Engineer: The surface this nanobody covers on bacterial diadenosine tetraphosphate hydrolase spans helices, strands and loops, mixing aromatic side chains with charged and polar ones.

The target sequence is: MATCIFCEMNKFYIENEFAGAFFDKYPVSEGHLLIIPKNHKSDYFSLSKEEKVAIDELIIRGKKMLDRESQPSGFNIGVNCGEDAGQSVMHCHIHLIPRYHGDMKEPLGGVRGVIPEKQKY

The starting nanobody is: QGQLVESGGGLVQPGGSLRLSCADAGSGISTSFVAWYRQAPGKERELVARISTGGAIGYADFVKGRFTISRDNAKSTLYLQMNSLKPEDTAMYYCARHDVYGYTRNSYWGQGTRVTVSA

Predicted starting complex, target first:
Amino acid sequence: MATCIFCEMNKFYIENEFAGAFFDKYPVSEGHLLIIPKNHKSDYFSLSKEEKVAIDELIIRGKKMLDRESQPSGFNIGVNCGEDAGQSVMHCHIHLIPRYHGDMKEPLGGVRGVIPEKQKY
Amino acid sequence: QGQLVESGGGLVQPGGSLRLSCADAGSGISTSFVAWYRQAPGKERELVARISTGGAIGYADFVKGRFTISRDNAKSTLYLQMNSLKPEDTAMYYCARHDVYGYTRNSYWGQGTRVTVSA
């Protein structure tokens, strides 16, 4: 029986009643945040309306704090739902990924790069 | 751990130059997000310049081409070359590096070096 490591999360960078955010252990960039519901929900599609509002509030608050601390020039927001989309922890976690000018040669396409050959169009 | 030591501050006339250095007794400068921040009296600390973990360089808008951030990985040292200094650049300057360990961001700060720009 698998143990959910995000259910045991007790140190949040920012939080509200239904959600919390913390830094990704394997960050794509400086300030890469994971935002999770506090209750165990497997993916984005299982979130309640209240949880979605709570998560959105933390996305916005997280962006503001990151802007002050490191001044990213852009952001990607994404969520992996299901093993075939690359979800490895089955507790819903939204990625807030700050981007910095020059961090990638050809960033155009953004999240289309989940299938690398399809990033460019 | 995180013995970041800034040096190179001082008193300079408007239009002058200073080169700040930040020595890291560890070797984190080469692999971390590193930055210079400043704090003037009565103001919040603000970012001046940074180098991301991927090597991307960024500057605050007020820098306007006057400052250059760089690092020397062999010496584990971060630099800030400051040219065309203005009185409003007067502040305590701090270097910092940010690492993620586990799910926690650890930030390491120096004690700061004072820069005063006045006639």

How do they meet?

Analyst: All structures and binding outcomes here are computed predictions, not measurements. Numbering is sequential along each chain, without an antibody scheme. In the binder's CDR3, Tyr103 lies against target Phe6, Met9, Phe22 and Lys25. Binder Val100 and Arg105 rest on target Phe23, and Arg105 forms salt bridges with target Glu30 and Glu69. In CDR1, Phe33 meets target Glu30, Ser70 and Tyr100, while framework Tyr37 and Leu47 and CDR2 Arg50 cover the target from Glu69 to Gln71.

Engineer: With that as the running best, what does isoleucine in place of Phe33 do, alongside asparagine in place of Ala56?

Analyst: Predicted affinity is lower. The variant has no reliable placement, so its contacts are unknown. Branched isoleucine may fit poorly where a flat ring lay, but the CDR2 substitution at Ala56, which only grazes the target, could also contribute.

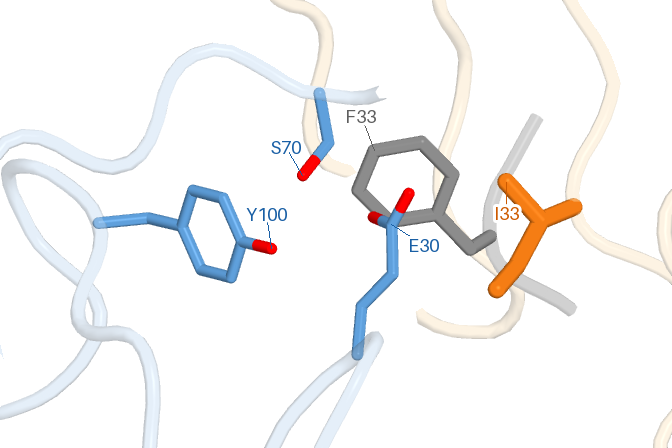
Isoleucine (orange) in place of Phe33 (gray), with target Glu30, Ser70 and Tyr100 in blue. The close-ups each come from a single predicted structure, whose polar contacts are dashed; the description keeps to bonds found in a majority of the models.

Engineer: And tyrosine in place of Gly102, with lysine in place of Tyr103?

Analyst: That pair lowers predicted affinity, and the binding geometry is uncertain. Lysine puts a charge where Tyr103 meets a largely hydrophobic patch. Adding a ring next door, where glycine skims target Asp24 and Lys25, apparently does not compensate.

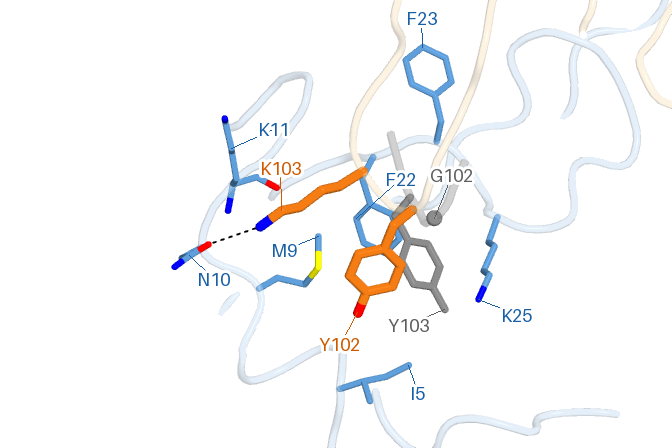
Lysine in place of Tyr103 and tyrosine in place of Gly102, with target Met9, Phe22 and Lys25.

Engineer: What about tyrosine in place of Phe33 and glutamate in place of Tyr103?

Analyst: Predicted affinity falls, with no dependable model of the complex. Burying a carboxylate against target Phe6, Met9 and Phe22 would probably be costly, though the added hydroxyl at binder position 33 may matter too.

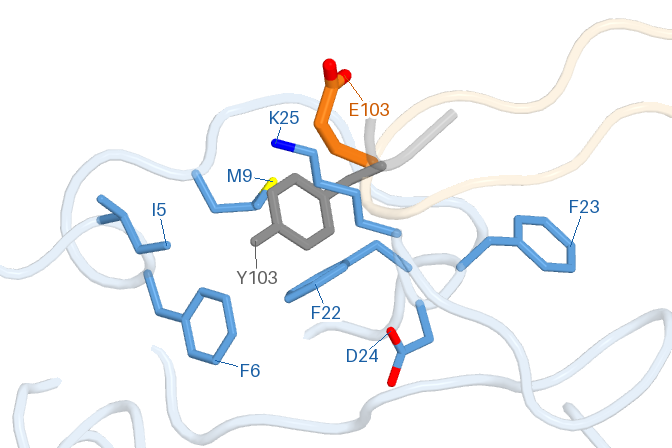
Glutamate in place of Tyr103, overlaid on the earlier design's pose, with target Phe6, Met9 and Phe22.

Engineer: Tyrosine in place of Arg50, with asparagine in place of Arg105?

Analyst: This variant has lower predicted affinity and an unresolved position on the target. Arg50 hydrogen-bonds to the backbone of target Ser70 and Gln71, which tyrosine may not reproduce. Short, neutral asparagine cannot make Arg105's salt bridges. Either loss could explain the result.

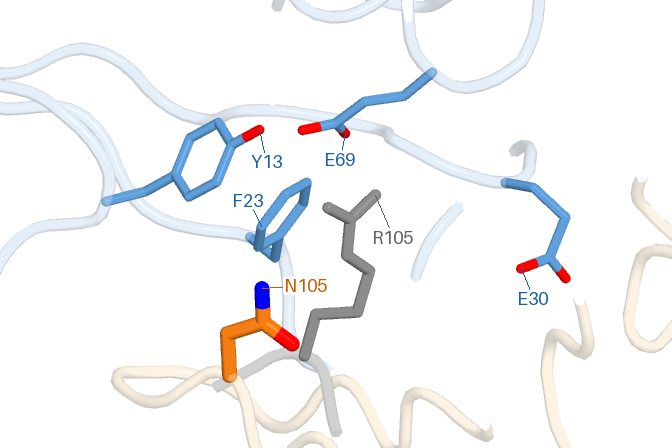
Asparagine in place of Arg105, with target Phe23, Glu30 and Glu69.

Engineer: How does histidine in place of Phe33 fare with asparagine in place of Ser52?

Analyst: It comes out lower in predicted affinity, without trustworthy new contacts. Histidine keeps a ring but is smaller and more polar, perhaps a poorer partner for target Tyr100. Its effect is inseparable from that of replacing CDR2 Ser52, which brushes the same tyrosine.

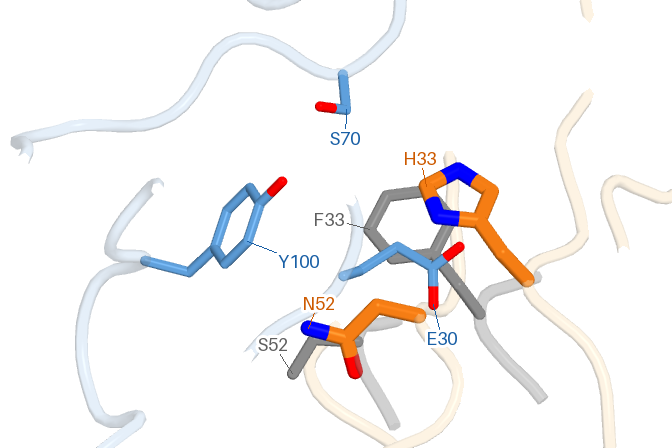
Histidine in place of Phe33 and asparagine in place of Ser52, with target Glu30, Ser70 and Tyr100.

Engineer: And tryptophan in place of Phe33, with glutamine in place of Gly102?

Analyst: Predicted affinity is lower, and no clear binding mode emerges. Tryptophan may be too bulky for phenylalanine's space, or CDR3 may need glycine's backbone freedom.

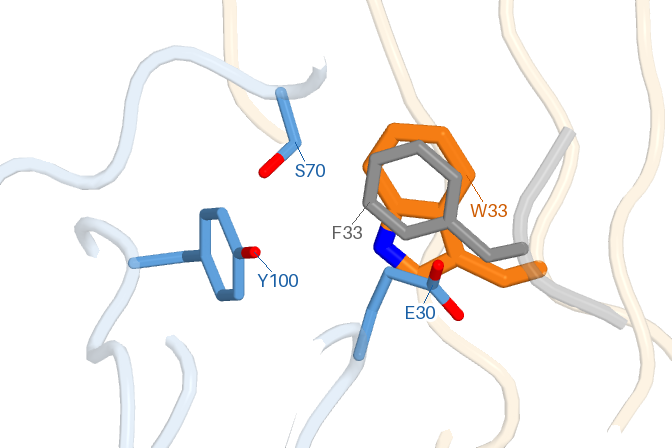
Tryptophan in place of Phe33, with target Glu30, Ser70 and Tyr100.

Engineer: What about arginine in place of Phe33, and phenylalanine in place of both Ser52 and His98?

Analyst: Together they lower predicted affinity and leave the placement uncertain. Ser52 and CDR3 His98 make only glancing contact, so exchanging the well-packed Phe33 for a charged chain is a plausible cause, although the new rings could also crowd the site.

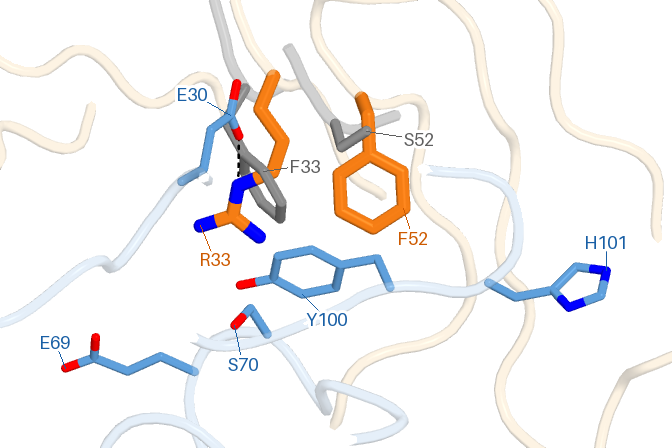
Arginine in place of Phe33 and phenylalanine in place of Ser52, with target Glu30, Ser70 and Tyr100.

Engineer: Glycine in place of Ser30, leucine in place of Ser52 and valine in place of Thr104?

Analyst: Predicted affinity is much higher, and this becomes the running best. Leu52 settles against target Glu30 and Tyr100, where serine hardly reached. Val104 meets target Lys11, whereas threonine had no lasting contact. Binder position 30 has no stable contact either way.

Elsewhere, binder Tyr37 and Leu47 gain packing against target Glu69, and the Thr53 backbone gains a hydrogen bond to target Glu30, which loses its salt bridge with Arg105. Added nonpolar contact probably helps, since even glutamate and lysine offer hydrocarbon stems, but no substitution can be credited alone.

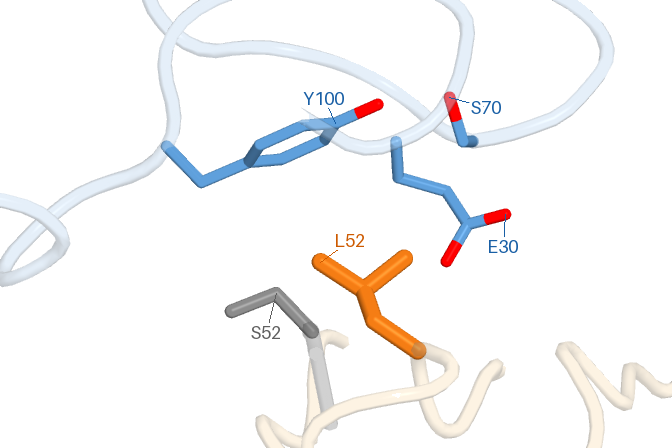
Leucine in place of Ser52, with target Glu30, Ser70 and Tyr100.

Engineer: On that background, what about phenylalanine in place of His98 and aspartate in place of Ser107?

Analyst: Predicted affinity rises, so both substitutions join the running best. The contacts do not explain why. Neither old residue nor Phe98 consistently touches the target, Asp107 sits near the like charge of target Glu69, and binder Leu47 loses its contact with that glutamate.

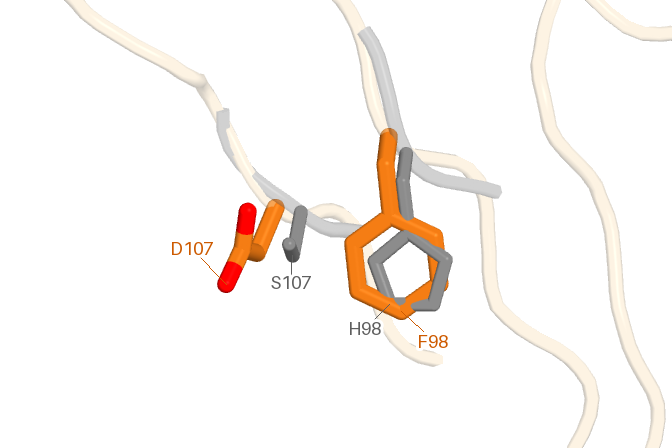
Aspartate in place of Ser107 and phenylalanine in place of His98, with no target residue near enough to draw.

Engineer: And asparagine in place of Phe33, with tryptophan in place of the binder's Val100?

Analyst: Predicted affinity drops sharply, and the complex cannot be placed reliably. Asparagine lacks the ring that covers target Glu30 and Ser70, while tryptophan may overfill valine's spot against target Phe23.

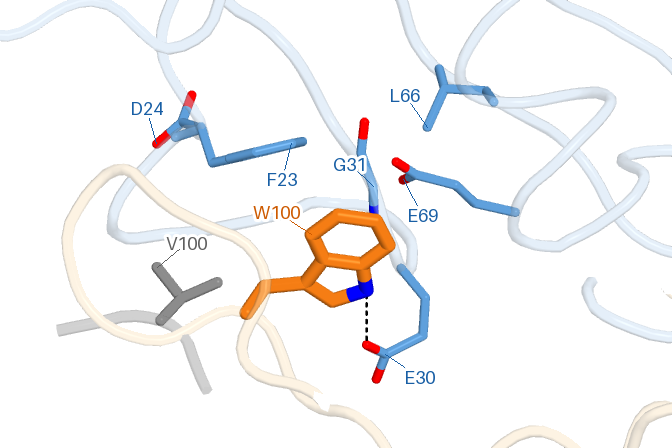
Tryptophan in place of Val100, with target Phe23, Glu30 and Glu69.

Engineer: What follows from isoleucine in place of Thr53, arginine in place of Gly102 and alanine in place of Tyr103?

Analyst: Much lower predicted affinity. Ile53 loses threonine's hydrogen bonds to target Glu30, and Arg102 finds no steady partner. Ala103 only grazes target Phe22 and Phe23, giving up tyrosine's broad contact. Both the polar and the packing losses probably matter.

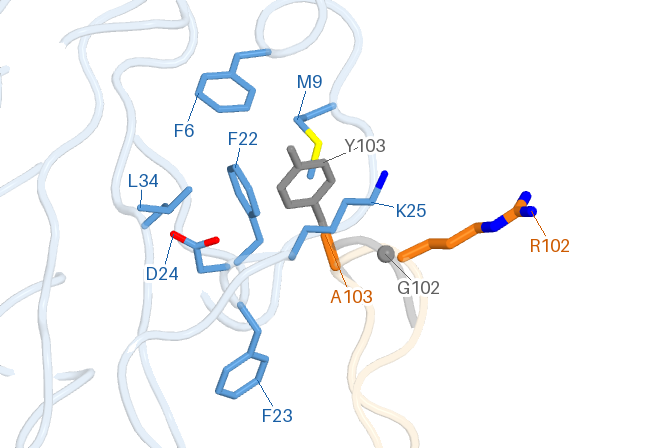
Alanine in place of Tyr103 and arginine in place of Gly102, with target Phe6, Met9, Phe22 and Phe23.

Engineer: Alanine in place of Phe33, with asparagine in place of Val100?

Analyst: Predicted affinity is lower. Ala33 keeps contact with target Glu30 but loses Ser70, and Asn100 does not hold valine's contact with target Phe23. Binder Leu47 regains target Glu69, apparently too little to offset the lost nonpolar surface.

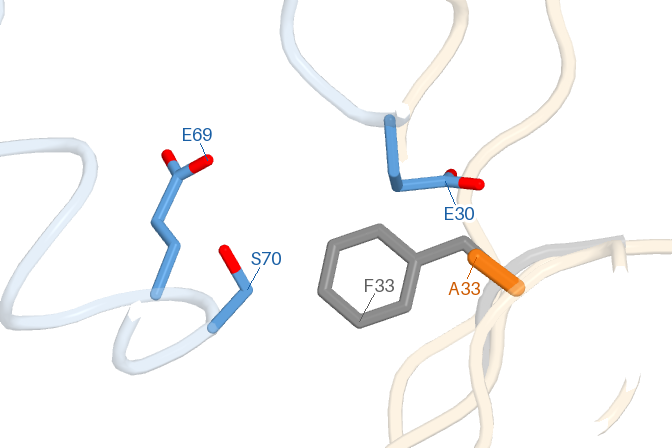
Alanine in place of Phe33, with target Glu30, Glu69 and Ser70.

Engineer: How about glycine in place of Phe33 and leucine in place of Tyr103?

Analyst: This pair is far lower in predicted affinity, with no credible arrangement to inspect. It removes aromatic rings from separate parts of the interface, which may loosen both at once.

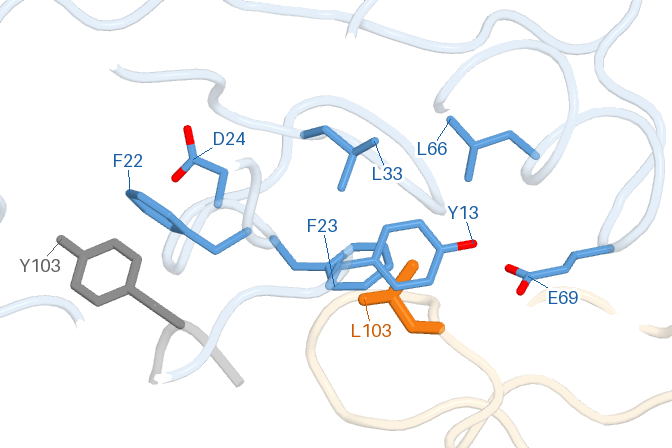
Leucine in place of Tyr103, overlaid on the earlier design's pose, with target Tyr13, Phe22 and Phe23.

Engineer: And arginine in place of Tyr59, leucine in place of Tyr103 and tryptophan in place of Val104?

Analyst: Predicted affinity falls a long way. In CDR2, Arg59 skims target Gln71 just as tyrosine does. Leu103 keeps target Met9, Phe22 and Lys25 but loses Phe6 and Asp24. Trp104 extends beyond target Lys11 to Phe12 and Tyr13, and binder Arg105 also reaches Tyr13. These additions seem unable to replace what the ring at 103 provides.

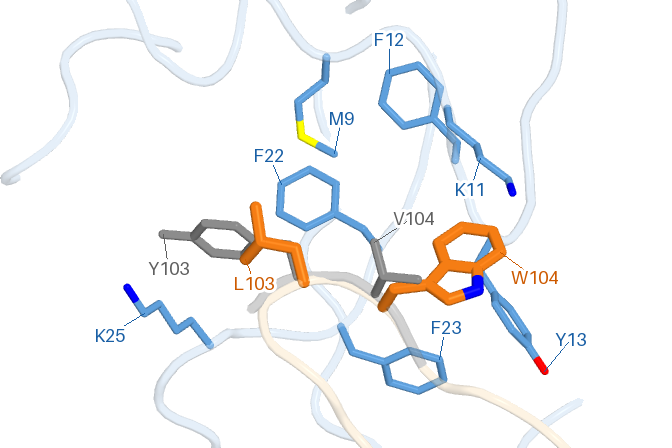
Leucine in place of Tyr103 and tryptophan in place of Val104, with target Met9, Lys11, Tyr13 and Phe22.

Engineer: Methionine in place of Phe33, with serine in place of Arg105?

Analyst: The result is much lower predicted affinity and an uncertain binding mode. Serine has neither arginine's charge for target Glu69 nor its length for lying along target Phe23. Flexible methionine may also be a poor stand-in for a rigid ring.

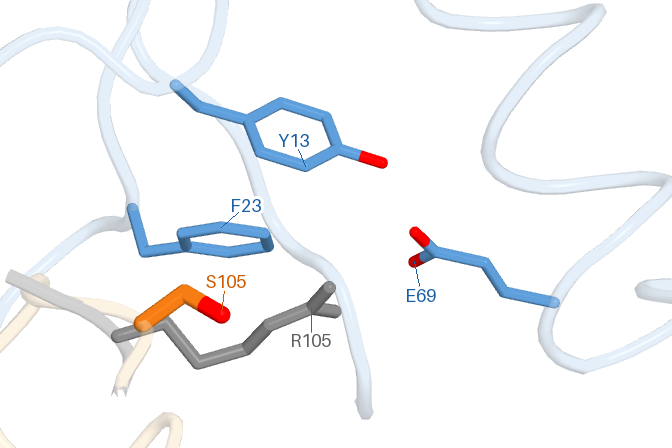
Serine in place of Arg105, overlaid on the earlier design's pose, with target Tyr13, Phe23 and Glu69.

Engineer: What about isoleucine in place of Tyr103 and glutamine in place of Val104?

Analyst: Predicted affinity goes down. Ile103 retains target Met9 and Phe22 but loses Phe6, Asp24 and Lys25, and Gln104 only brushes target Lys11. Hydrophobicity alone may be insufficient at 103, though both positions lose contact.

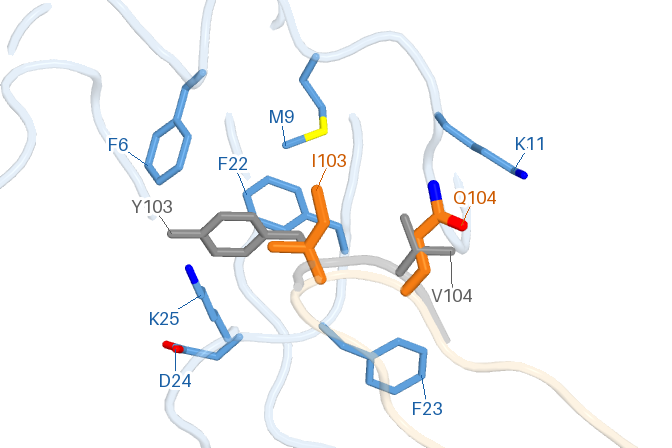
Isoleucine in place of Tyr103 and glutamine in place of Val104, with target Met9, Lys11 and Phe22.

Engineer: And isoleucine in place of Leu52, with tryptophan in place of Tyr103?

Analyst: Predicted affinity is essentially unchanged, so the running best stays. Ile52 keeps leucine's partners. Trp103 keeps tyrosine's and adds target Tyr26 and Leu34, while binder Arg50 gains a hydrogen bond to the backbone of target Gln71. The patch seems to accept another large aromatic, although the extra contacts bring no net gain.

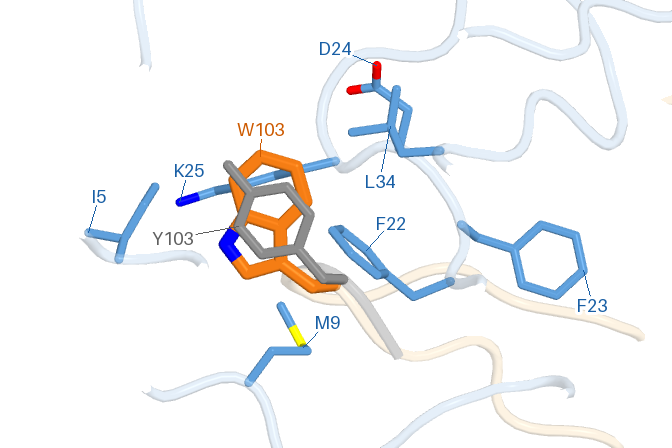
Tryptophan in place of Tyr103, with target Met9, Phe22, Lys25 and Leu34.

Engineer: Which design is best overall?

Analyst: The one carrying Gly30, Leu52, Phe98, Val104 and Asp107. Its predicted affinity is much higher than the starting nanobody's, and its interface is modelled with confidence.

Its sequence is: QGQLVESGGGLVQPGGSLRLSCADAGSGIGTSFVAWYRQAPGKERELVARILTGGAIGYADFVKGRFTISRDNAKSTLYLQMNSLKPEDTAMYYCARFDVYGYVRNDYWGQGTRVTVSA

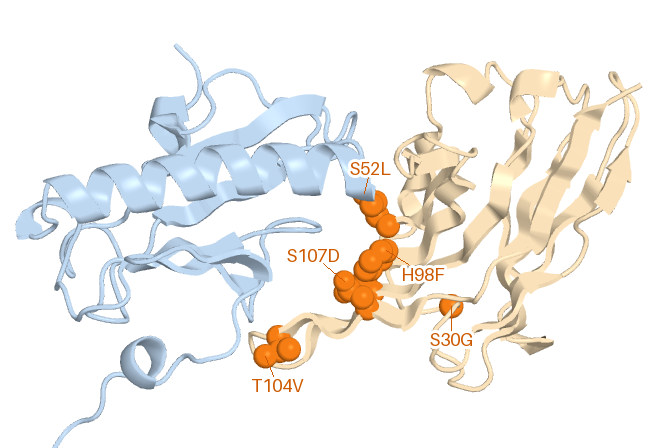
The whole final complex, with the target pale blue, the binder pale orange and side chains that differ from the start as orange spheres.

Engineer: What does this target want from a binder?

Analyst: Every variant combines substitutions, so preferences at single positions are inferences. The predictions favor a large aromatic at binder position 103, over target Phe6, Met9 and Phe22, and phenylalanine at 33, against target Glu30 and Ser70. They favor leucine or isoleucine at 52 beside target Tyr100, and compact nonpolar side chains at binder positions 100 and 104, against target Phe23 and Lys11 respectively.

Around that packing, the favored design keeps Tyr37 and Arg50 hydrogen-bonded to the target backbone, Leu47 against target Ser70 and Gln71, Thr53 bonded to target Glu30, and Arg105 paired with target Glu69. Phe98 and Asp107 are favored together, for no evident reason at the interface. The predictions argue against replacing Phe33, putting small, aliphatic or charged residues at 103, removing the interface arginines, or assuming that more bulk and more contacts will raise affinity.